Substitutions in an antibody against a winged helix-turn-helix domain

The starting design is an antibody Fv modelled against a winged helix-turn-helix domain-containing protein from Gammaproteobacteria, its heavy chain reaching the target's strands and its light chain lying against helices. All structures and outcomes here come from computation, and no affinity is measured. Residues are numbered sequentially along each chain, without an antibody numbering scheme.

Target: MDKLKRSQNQIIKDHLLTGQSITRWQAIELYRIATLPTRINQLENTGLTIQRKRVNKDGKHWNVYWIDADNLASGVQS

Starting design: VH: EVQLQQSGTVLARPGASVKMSCKASGYTFTDNAIHWVKQRPGQGLEWIGTIQPEVDVPSYNQKFKGKAKLTAVTSASTAYMEVSSLTNEDSAVYYCTRKVVTPDTIVTYWGQGTSVTVSS VL: DVLMTQTPLSLPVSLGDQASISCRSSQSLSEELGKIVLEWYLQKPGQSPKLLIYKLSNRASGVPDRFSGSGSGTDFTLKISRVEAEDLGVYYCFQGLGKPTFGGGTKLEIK

Here is the predicted structure of the unmutated complex.
Amino acid sequence: MDKLKRSQNQIIKDHLLTGQSITRWQAIELYRIATLPTRINQLENTGLTIQRKRVNKDGKHWNVYWIDADNLASGVQS
Amino acid sequence: EVQLQQSGTVLARPGASVKMSCKASGYTFTDNAIHWVKQRPGQGLEWIGTIQPEVDVPSYNQKFKGKAKLTAVTSASTAYMEVSSLTNEDSAVYYCTRKVVTPDTIVTYWGQGTSVTVSS
Amino acid sequence: DVLMTQTPLSLPVSLGDQASISCRSSQSLSEELGKIVLEWYLQKPGQSPKLLIYKLSNRASGVPDRFSGSGSGTDFTLKISRVEAEDLGVYYCFQGLGKPTFGGGTKLEIK
Repeated sequence: MDKLKRSQNQIIKDHLLTGQSITRWQAIELYRIATLPTRINQLENTGLTIQRKRVNKDGKHWNVYWIDADNLASGVQS
Repeated sequence: EVQLQQSGTVLARPGASVKMSCKASGYTFTDNAIHWVKQRPGQGLEWIGTIQPEVDVPSYNQKFKGKAKLTAVTSASTAYMEVSSLTNEDSAVYYCTRKVVTPDTIVTYWGQGTSVTVSS
Repeated sequence: DVLMTQTPLSLPVSLGDQASISCRSSQSLSEELGKIVLEWYLQKPGQSPKLLIYKLSNRASGVPDRFSGSGSGTDFTLKISRVEAEDLGVYYCFQGLGKPTFGGGTKLEIK
């Protein structure tokens, strides 16, 4: 329920605001968050602009997410 | 041991360009962003931009758009910065730095700096 | 852009003194955002900067407990309870939200 702990959305937001990118595997490894795409969509609904790019390697593909400094500056001002 | 090894001192003429390097070792290069910071002699630190190495996508301080170009070559575990149309205002030490965020802490690693001197 | 203004520009001290360095942001940082994006760095002469404090008040690895960070809103403070010779250098505050911005620096030096 509504506990004192940070929400999954807040954890992912905190990570992105340090200027680091994140993948779903990193979200699981670092934070045990299995639902990164959902976190990203919900964060975008709050006004953040989150960049993404698809990586293809060894027959697998995944998204890398990050916040461009220009987009963060716009969001913070509002 | 994690290291960011930067390329050596550059003496340049006005109007030229310089491309400097930041070679990473001791970790998986694509795990973290590389930030670039400028420090003019006797002055403070100024953020230039950030490169996301896995996707080779930069972001820039507006002041440095068109002046600096950031790239990353994953096969060489190396980030690059090119500074163009050099003037005396570009004479500085340039640092690359890596920030690692974990649930418990933040750790930073800095290169030793590349000194660029543009002749008057 | 968020501007970070440090005072004083120079802080002469005797060894063993307490030192206090102030940093003010041009925009209010929420307590949550301040904890995420506010950092302090030390640059000793001839060296690269080193992280001292992250997320407002957490000491980086290897940083002695005589260093403490605090603040909220637009006002942030770094304190050194007992200055030692290895503490001398230039201190920078830093905010990492949006376009990263350093303060102008405070030189800690012996009287």

Heavy-chain CDR-H2 rests on target Lys53, Trp62, Val64 and Trp66, while CDR-H3 meets target Thr18, Gln20 and Tyr31. The light chain touches target Asp14, Leu17 and Val76. Each design is built on the best so far, called the reference, and compared with it.

The first design combines heavy-chain Asn32Thr + Ser59Arg with light-chain Gln27Glu. Asn32 hydrogen-bonds to target Gln20, Ser59 lies against target Asp68, and Gln27 grazes target Val76. Provided these substitutions are present, the binder's predicted hold loosens greatly. No reliable placement emerges, and the loss cannot be assigned to any one change.

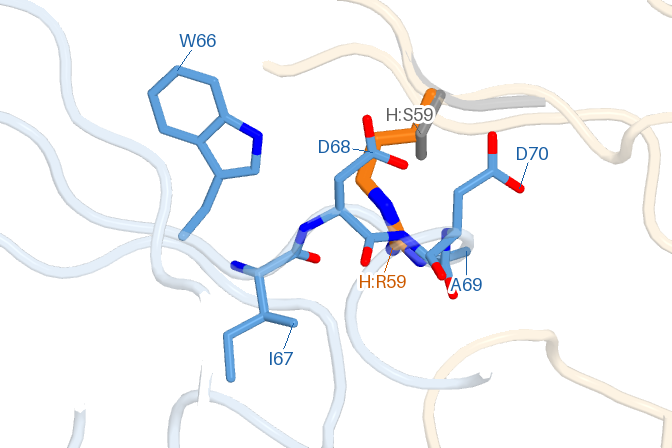
Heavy-chain Ser59Arg is overlaid on the earlier pose near target Asp68, Ala69 and Asp70, with the old side chain gray, the new one orange and the target blue. The close-ups each come from a single predicted structure, whose polar contacts are dashed; the text counts only contacts that most of the models share.

Heavy-chain Val55Met alters a CDR-H2 residue that nestles among target Lys53, Val64 and Trp66 and hydrogen-bonds to Lys53 through its backbone. Against the target, this form is predicted to perform far worse than the reference. Its pose is uncertain; long, flexible methionine may not fit a site that suits compact valine.

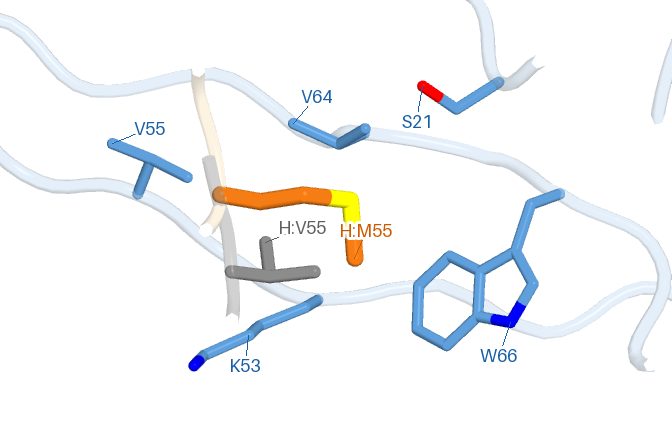
Heavy-chain Val55Met is shown with target Lys53, Val64 and Trp66.

Nearby, heavy-chain Val57Arg replaces another valine resting on target Trp66. The mutant should, by prediction, bind less avidly than the reference. It too lacks a dependable pose, but a long cation plausibly suits a nonpolar contact near target Lys53 poorly.

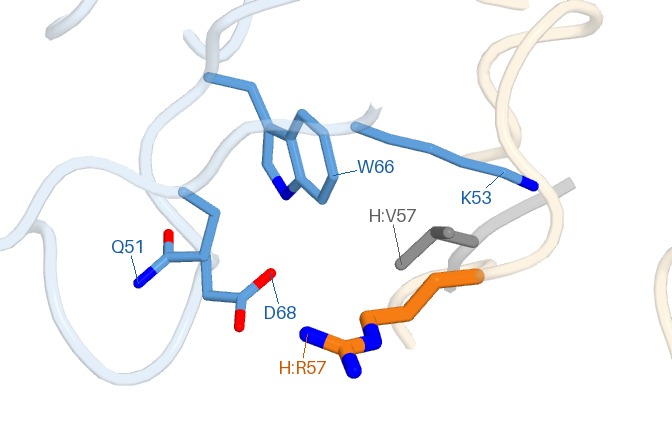
Heavy-chain Val57Arg is shown with target Lys53, Trp66 and Asp68.

In CDR-H3, heavy-chain Val101Pro changes a residue that touches target Thr18 and Gln20 and makes a backbone hydrogen bond to the latter. Under this substitution, computed affinity holds steady. Proline only brushes target Leu30, and contacts with target Tyr31 and Val76 fade elsewhere. The contacts do not explain why this costs so little.

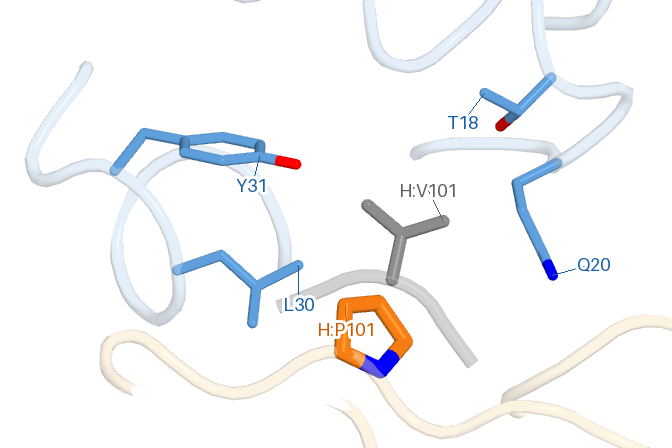
Heavy-chain Val101Pro is shown with target Thr18, Gln20 and Leu30.

Heavy-chain Pro103Gln replaces the CDR-H3 proline lying on target Tyr31. Once this variant is adopted, the binder is expected to bind as before. Glutamine keeps that contact and adds a backbone hydrogen bond to target Arg6, apparently too little to matter.

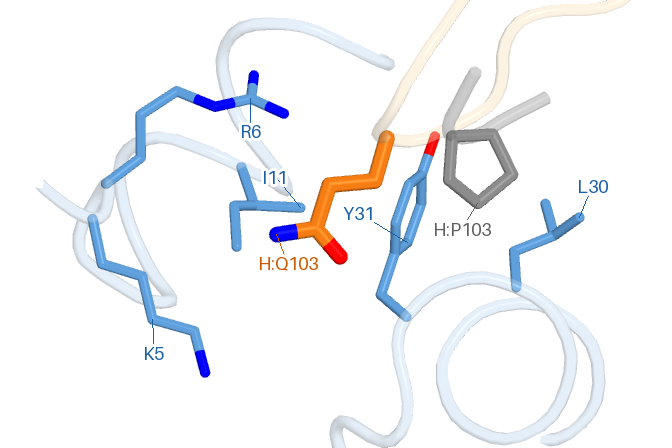
Heavy-chain Pro103Gln is shown with target Arg6, Ile11 and Tyr31.

Light-chain Ile36Met alters a CDR-L1 residue set against target Asp14. Provided methionine is present, the modelled hold stays about the same. It touches the same aspartate, suggesting that either nonpolar side chain serves.

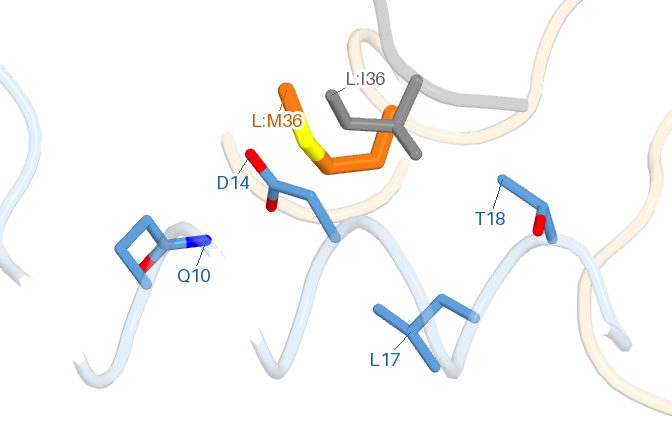
Light-chain Ile36Met is shown with target Asp14, Leu17 and Thr18.

Light-chain Leu97Tyr changes the CDR-L3 residue touching target Leu17 and Val76. Against the target, this form is predicted to perform better than the reference. Tyrosine keeps only the Val76 contact, and heavy-chain Val101 stops packing against target Gln20. A broad ring may suit this nonpolar patch, although the contacts alone do not account for the gain. This design becomes the reference.

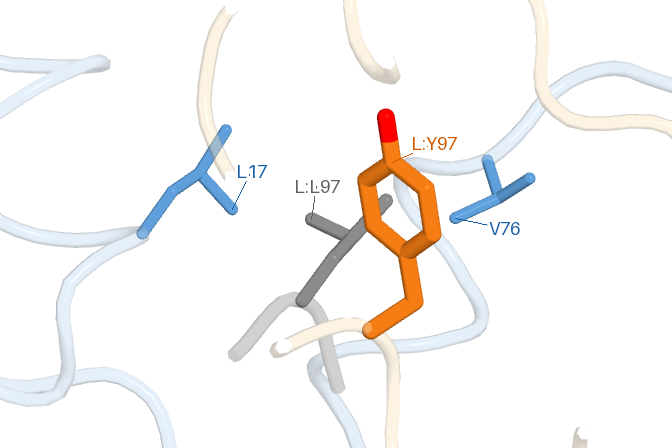
Light-chain Leu97Tyr is shown with target Leu17 and Val76.

Next comes heavy-chain Asn32Pro + Glu54Asp + Ser59Asp. In the reference, Asn32 skims target Gln20, Glu54 hydrogen-bonds to target Trp62 and touches Val64, and Ser59 hydrogen-bonds to target Asp68 and touches Ala69. The mutant is expected to bind far less avidly, and it cannot be placed with confidence. Proline may strain CDR-H1, Asp54 may fall short of Trp62, or Asp59 may repel Asp68; the design cannot separate these possibilities.

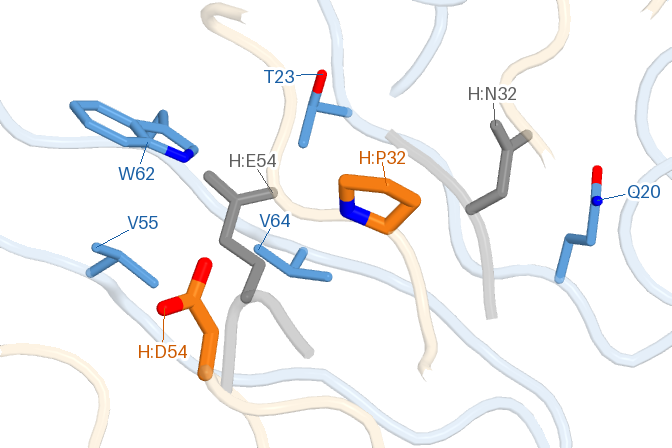
Heavy-chain Glu54Asp and Asn32Pro are shown with target Gln20, Trp62 and Val64.

Light-chain Ser30Pro replaces a CDR-L1 serine at the very edge of target Val76. Under this substitution, predicted affinity goes down. Proline makes no lasting contact, light-chain Tyr97 loses Val76, and heavy-chain Ser59 loses target Ala69. A stiffer loop may shift how the antibody sits.

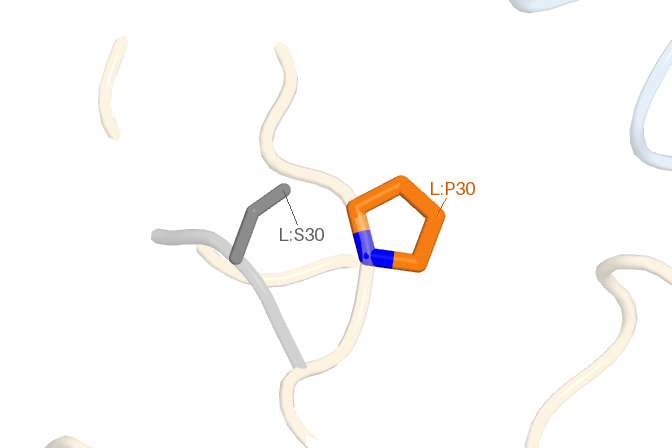
Light-chain Ser30Pro is shown with the old binder overlaid on the new pose and no target residue near enough to draw.

Heavy-chain Asp31Leu changes a CDR-H1 residue whose backbone hydrogen-bonds to target Gln26. Once this variant is adopted, the binder is predicted to bind more loosely. Leucine retains the bond and leans on target Trp25 and Gln26, but heavy-chain Ser59 parts from target Asp68 and Ala69. The new packing seems not to pay, for reasons the contacts leave unclear.

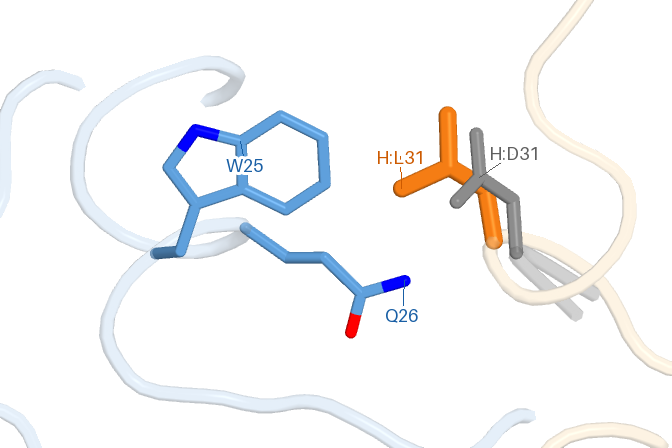
Heavy-chain Asp31Leu is shown with target Trp25 and Gln26.

Heavy-chain Gln52Leu alters a CDR-H2 residue that hydrogen-bonds to the backbone of target Gly19 and rests on Trp66. Provided leucine is present, the predicted hold tightens greatly. Leucine gives up the bond and packs against target Ser21 and Trp66. Light-chain Tyr97 now reaches target Leu72, and light-chain Lys99 meets target Ala69 and Asp70. Heavy-chain Ser59 again loses its contacts, so they appear dispensable. A nonpolar side chain probably suits the tryptophan better than an amide does, and may reseat the whole antibody. This design, carrying Tyr97 and Leu52, becomes the reference.

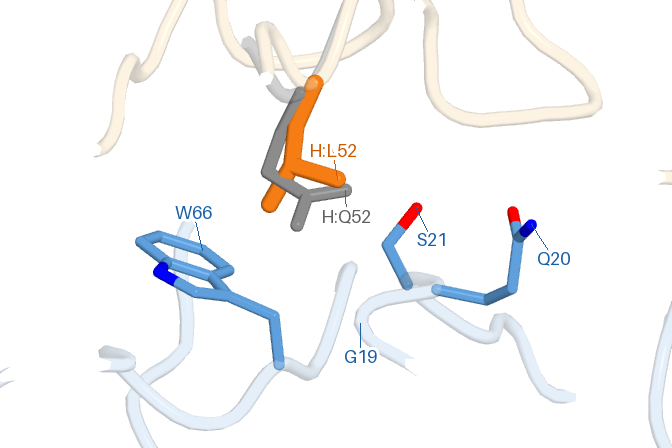
Heavy-chain Gln52Leu is shown with target Gly19, Ser21 and Trp66.

Heavy-chain Ala33Phe comes next, with light-chain Ser30Pro + Ile36Leu. Ala33 makes a backbone hydrogen bond to target Gln20, Ser30 has no regular partner, and Ile36 touches target Asp14. Against the target, this form is computed to perform far worse than the reference. Phe33 presses on target Gly19, Gln20 and Trp66, Pro30 meets Val76, and Leu36 stays on Asp14. Meanwhile heavy-chain Glu54 loses target Trp62 and Val64, and heavy-chain Lys65 loses its salt bridge to target Asp70. The bulky ring may displace CDR-H2, but Ser30Pro was already unfavorable alone and could share the blame.

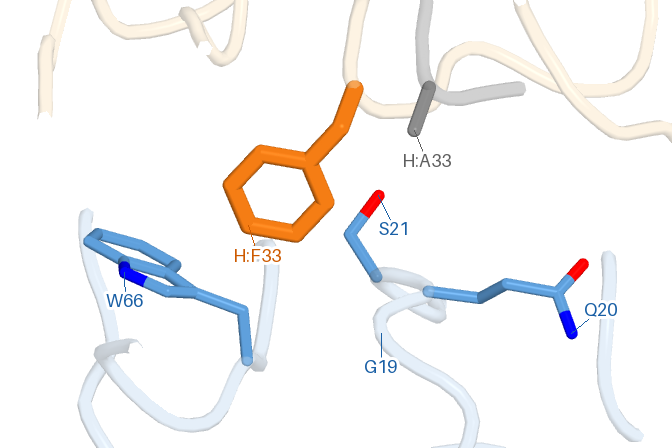
Heavy-chain Ala33Phe is shown with target Gly19, Gln20 and Trp66.

Another design joins heavy-chain Pro103Leu with light-chain Leu29Phe + Ile36Leu. Pro103 now lies on target Leu30 and Tyr31, Leu29 grazes target Val76, and Ile36 touches target Asp14. The mutant is expected to bind more avidly than the reference. Leu103 packs against target Ile11 and Tyr31, with a backbone hydrogen bond to Arg6. Phe29 settles on Val76, and Leu36 spans target Asp14, Leu17 and Thr18. Fuller nonpolar coverage is a likely reason, since glutamine made the same Arg6 bond without benefit, though no substitution can be credited alone. All three pass into the new reference.

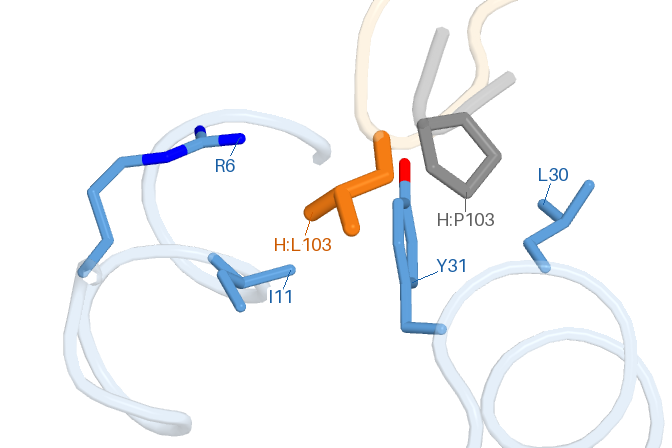
Heavy-chain Pro103Leu is shown with target Arg6, Ile11 and Tyr31.

Light-chain Tyr97Phe removes the hydroxyl from a ring that now touches target Leu17, Leu72 and Val76. Under this substitution, predicted affinity holds steady. Phenylalanine keeps Leu17 and Leu72, suggesting that the ring matters more than the hydroxyl. Tyrosine stays in the reference.

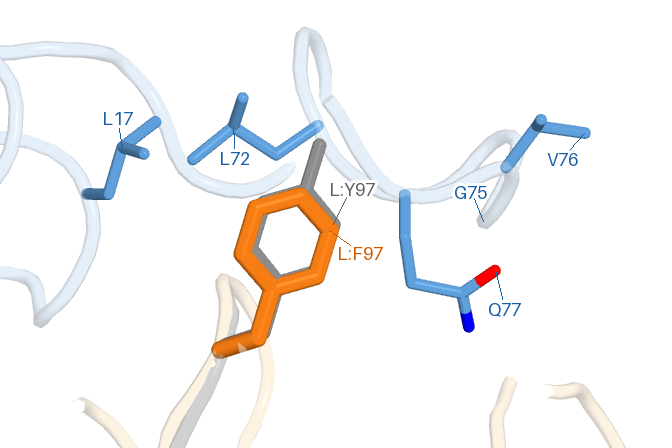
Light-chain Tyr97Phe is shown with target Leu17, Leu72 and Val76.

Light-chain Gly96Glu adds a side chain where CDR-L3 skirts target Leu17 and Thr18. Once this variant is adopted, the binder is modelled to bind as before. Glutamate touches Thr18, but the backbone hydrogen bond between light-chain Gly98 and Leu17 disappears, so gain and loss may cancel.

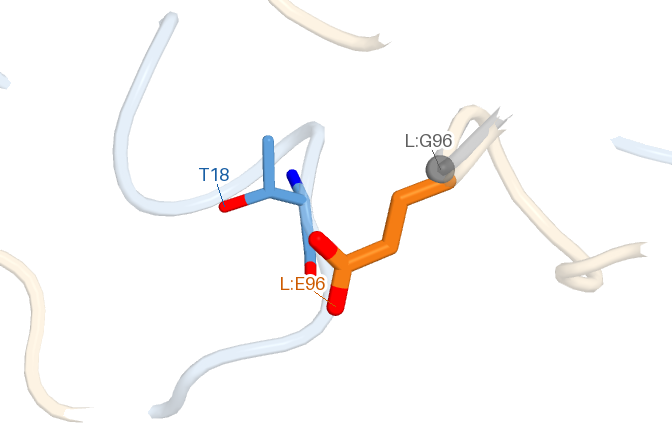
Light-chain Gly96Glu is shown with target Thr18.

Light-chain Ser28Gly trims a CDR-L1 residue that only brushes target Val76. Provided glycine is present, the predicted hold is about unchanged. The contact remains marginal, so the serine side chain probably contributes little.

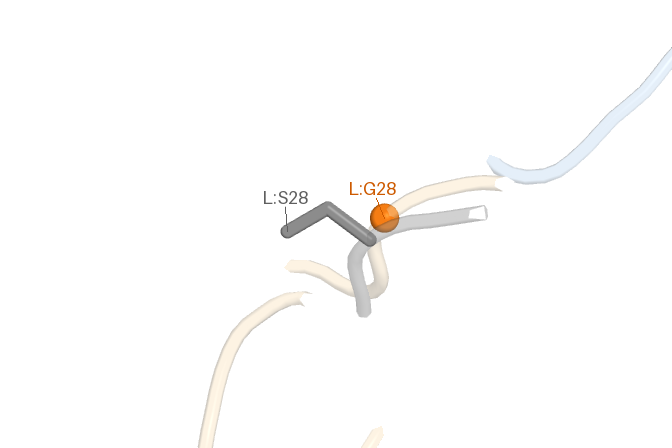
Light-chain Ser28Gly is shown with no target residue near enough to draw.

Light-chain Leu33Met replaces a CDR-L1 leucine resting on target Val76. Against the target, this form is predicted to perform on a par with the reference. Methionine leaves Val76 and grazes target Leu17; other light-chain residues covering Val76 may cushion the loss.

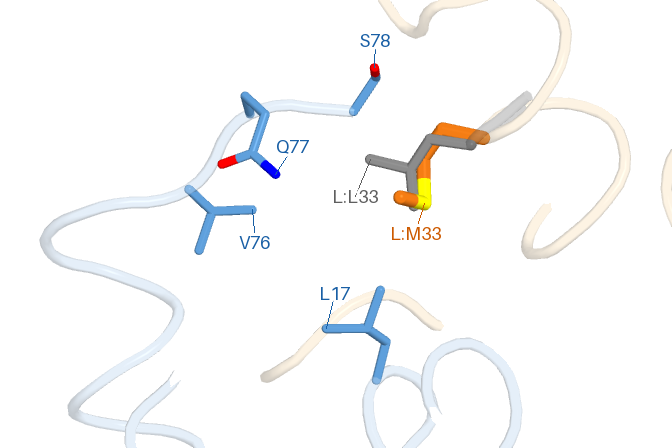
Light-chain Leu33Met is shown with target Leu17 and Val76.

The best design overall carries heavy-chain Gln52Leu + Pro103Leu and light-chain Leu29Phe + Ile36Leu + Leu97Tyr. It is predicted to bind far better than the starting design, with a confidently modelled interface.

Final design: VH: EVQLQQSGTVLARPGASVKMSCKASGYTFTDNAIHWVKQRPGQGLEWIGTILPEVDVPSYNQKFKGKAKLTAVTSASTAYMEVSSLTNEDSAVYYCTRKVVTLDTIVTYWGQGTSVTVSS VL: DVLMTQTPLSLPVSLGDQASISCRSSQSFSEELGKLVLEWYLQKPGQSPKLLIYKLSNRASGVPDRFSGSGSGTDFTLKISRVEAEDLGVYYCFQGYGKPTFGGGTKLEIK

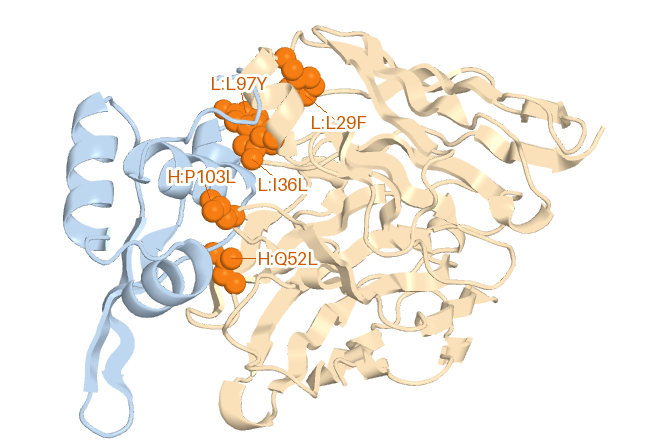
The final complex is shown with the target pale blue, the binder pale orange and the side chains that differ from the start as orange spheres.

The predictions favor well-fitted nonpolar side chains on this target. Around target Trp66, that means leucine at heavy-chain position 52 and compact valines at 55 and 57. The patch formed by target Leu17, Leu72 and Val76 prefers an aromatic ring at light-chain position 97. Light-chain Phe29 and Leu36 and heavy-chain Leu103 are favored as a set, extending coverage from target Val76 to Ile11 and Tyr31. The best model also has polar anchors: heavy-chain Glu54 bonds to target Trp62, heavy-chain Lys65 and light-chain Lys99 pair with target Asp70, and heavy-chain backbone groups bond to target Gln20.

The predictions disfavor methionine at heavy-chain 55, arginine at heavy-chain 57, leucine at heavy-chain 31 and proline at light-chain 30. Bulk at heavy-chain 33 and charge at heavy-chain 59 are suspect, though each appears only alongside other substitutions.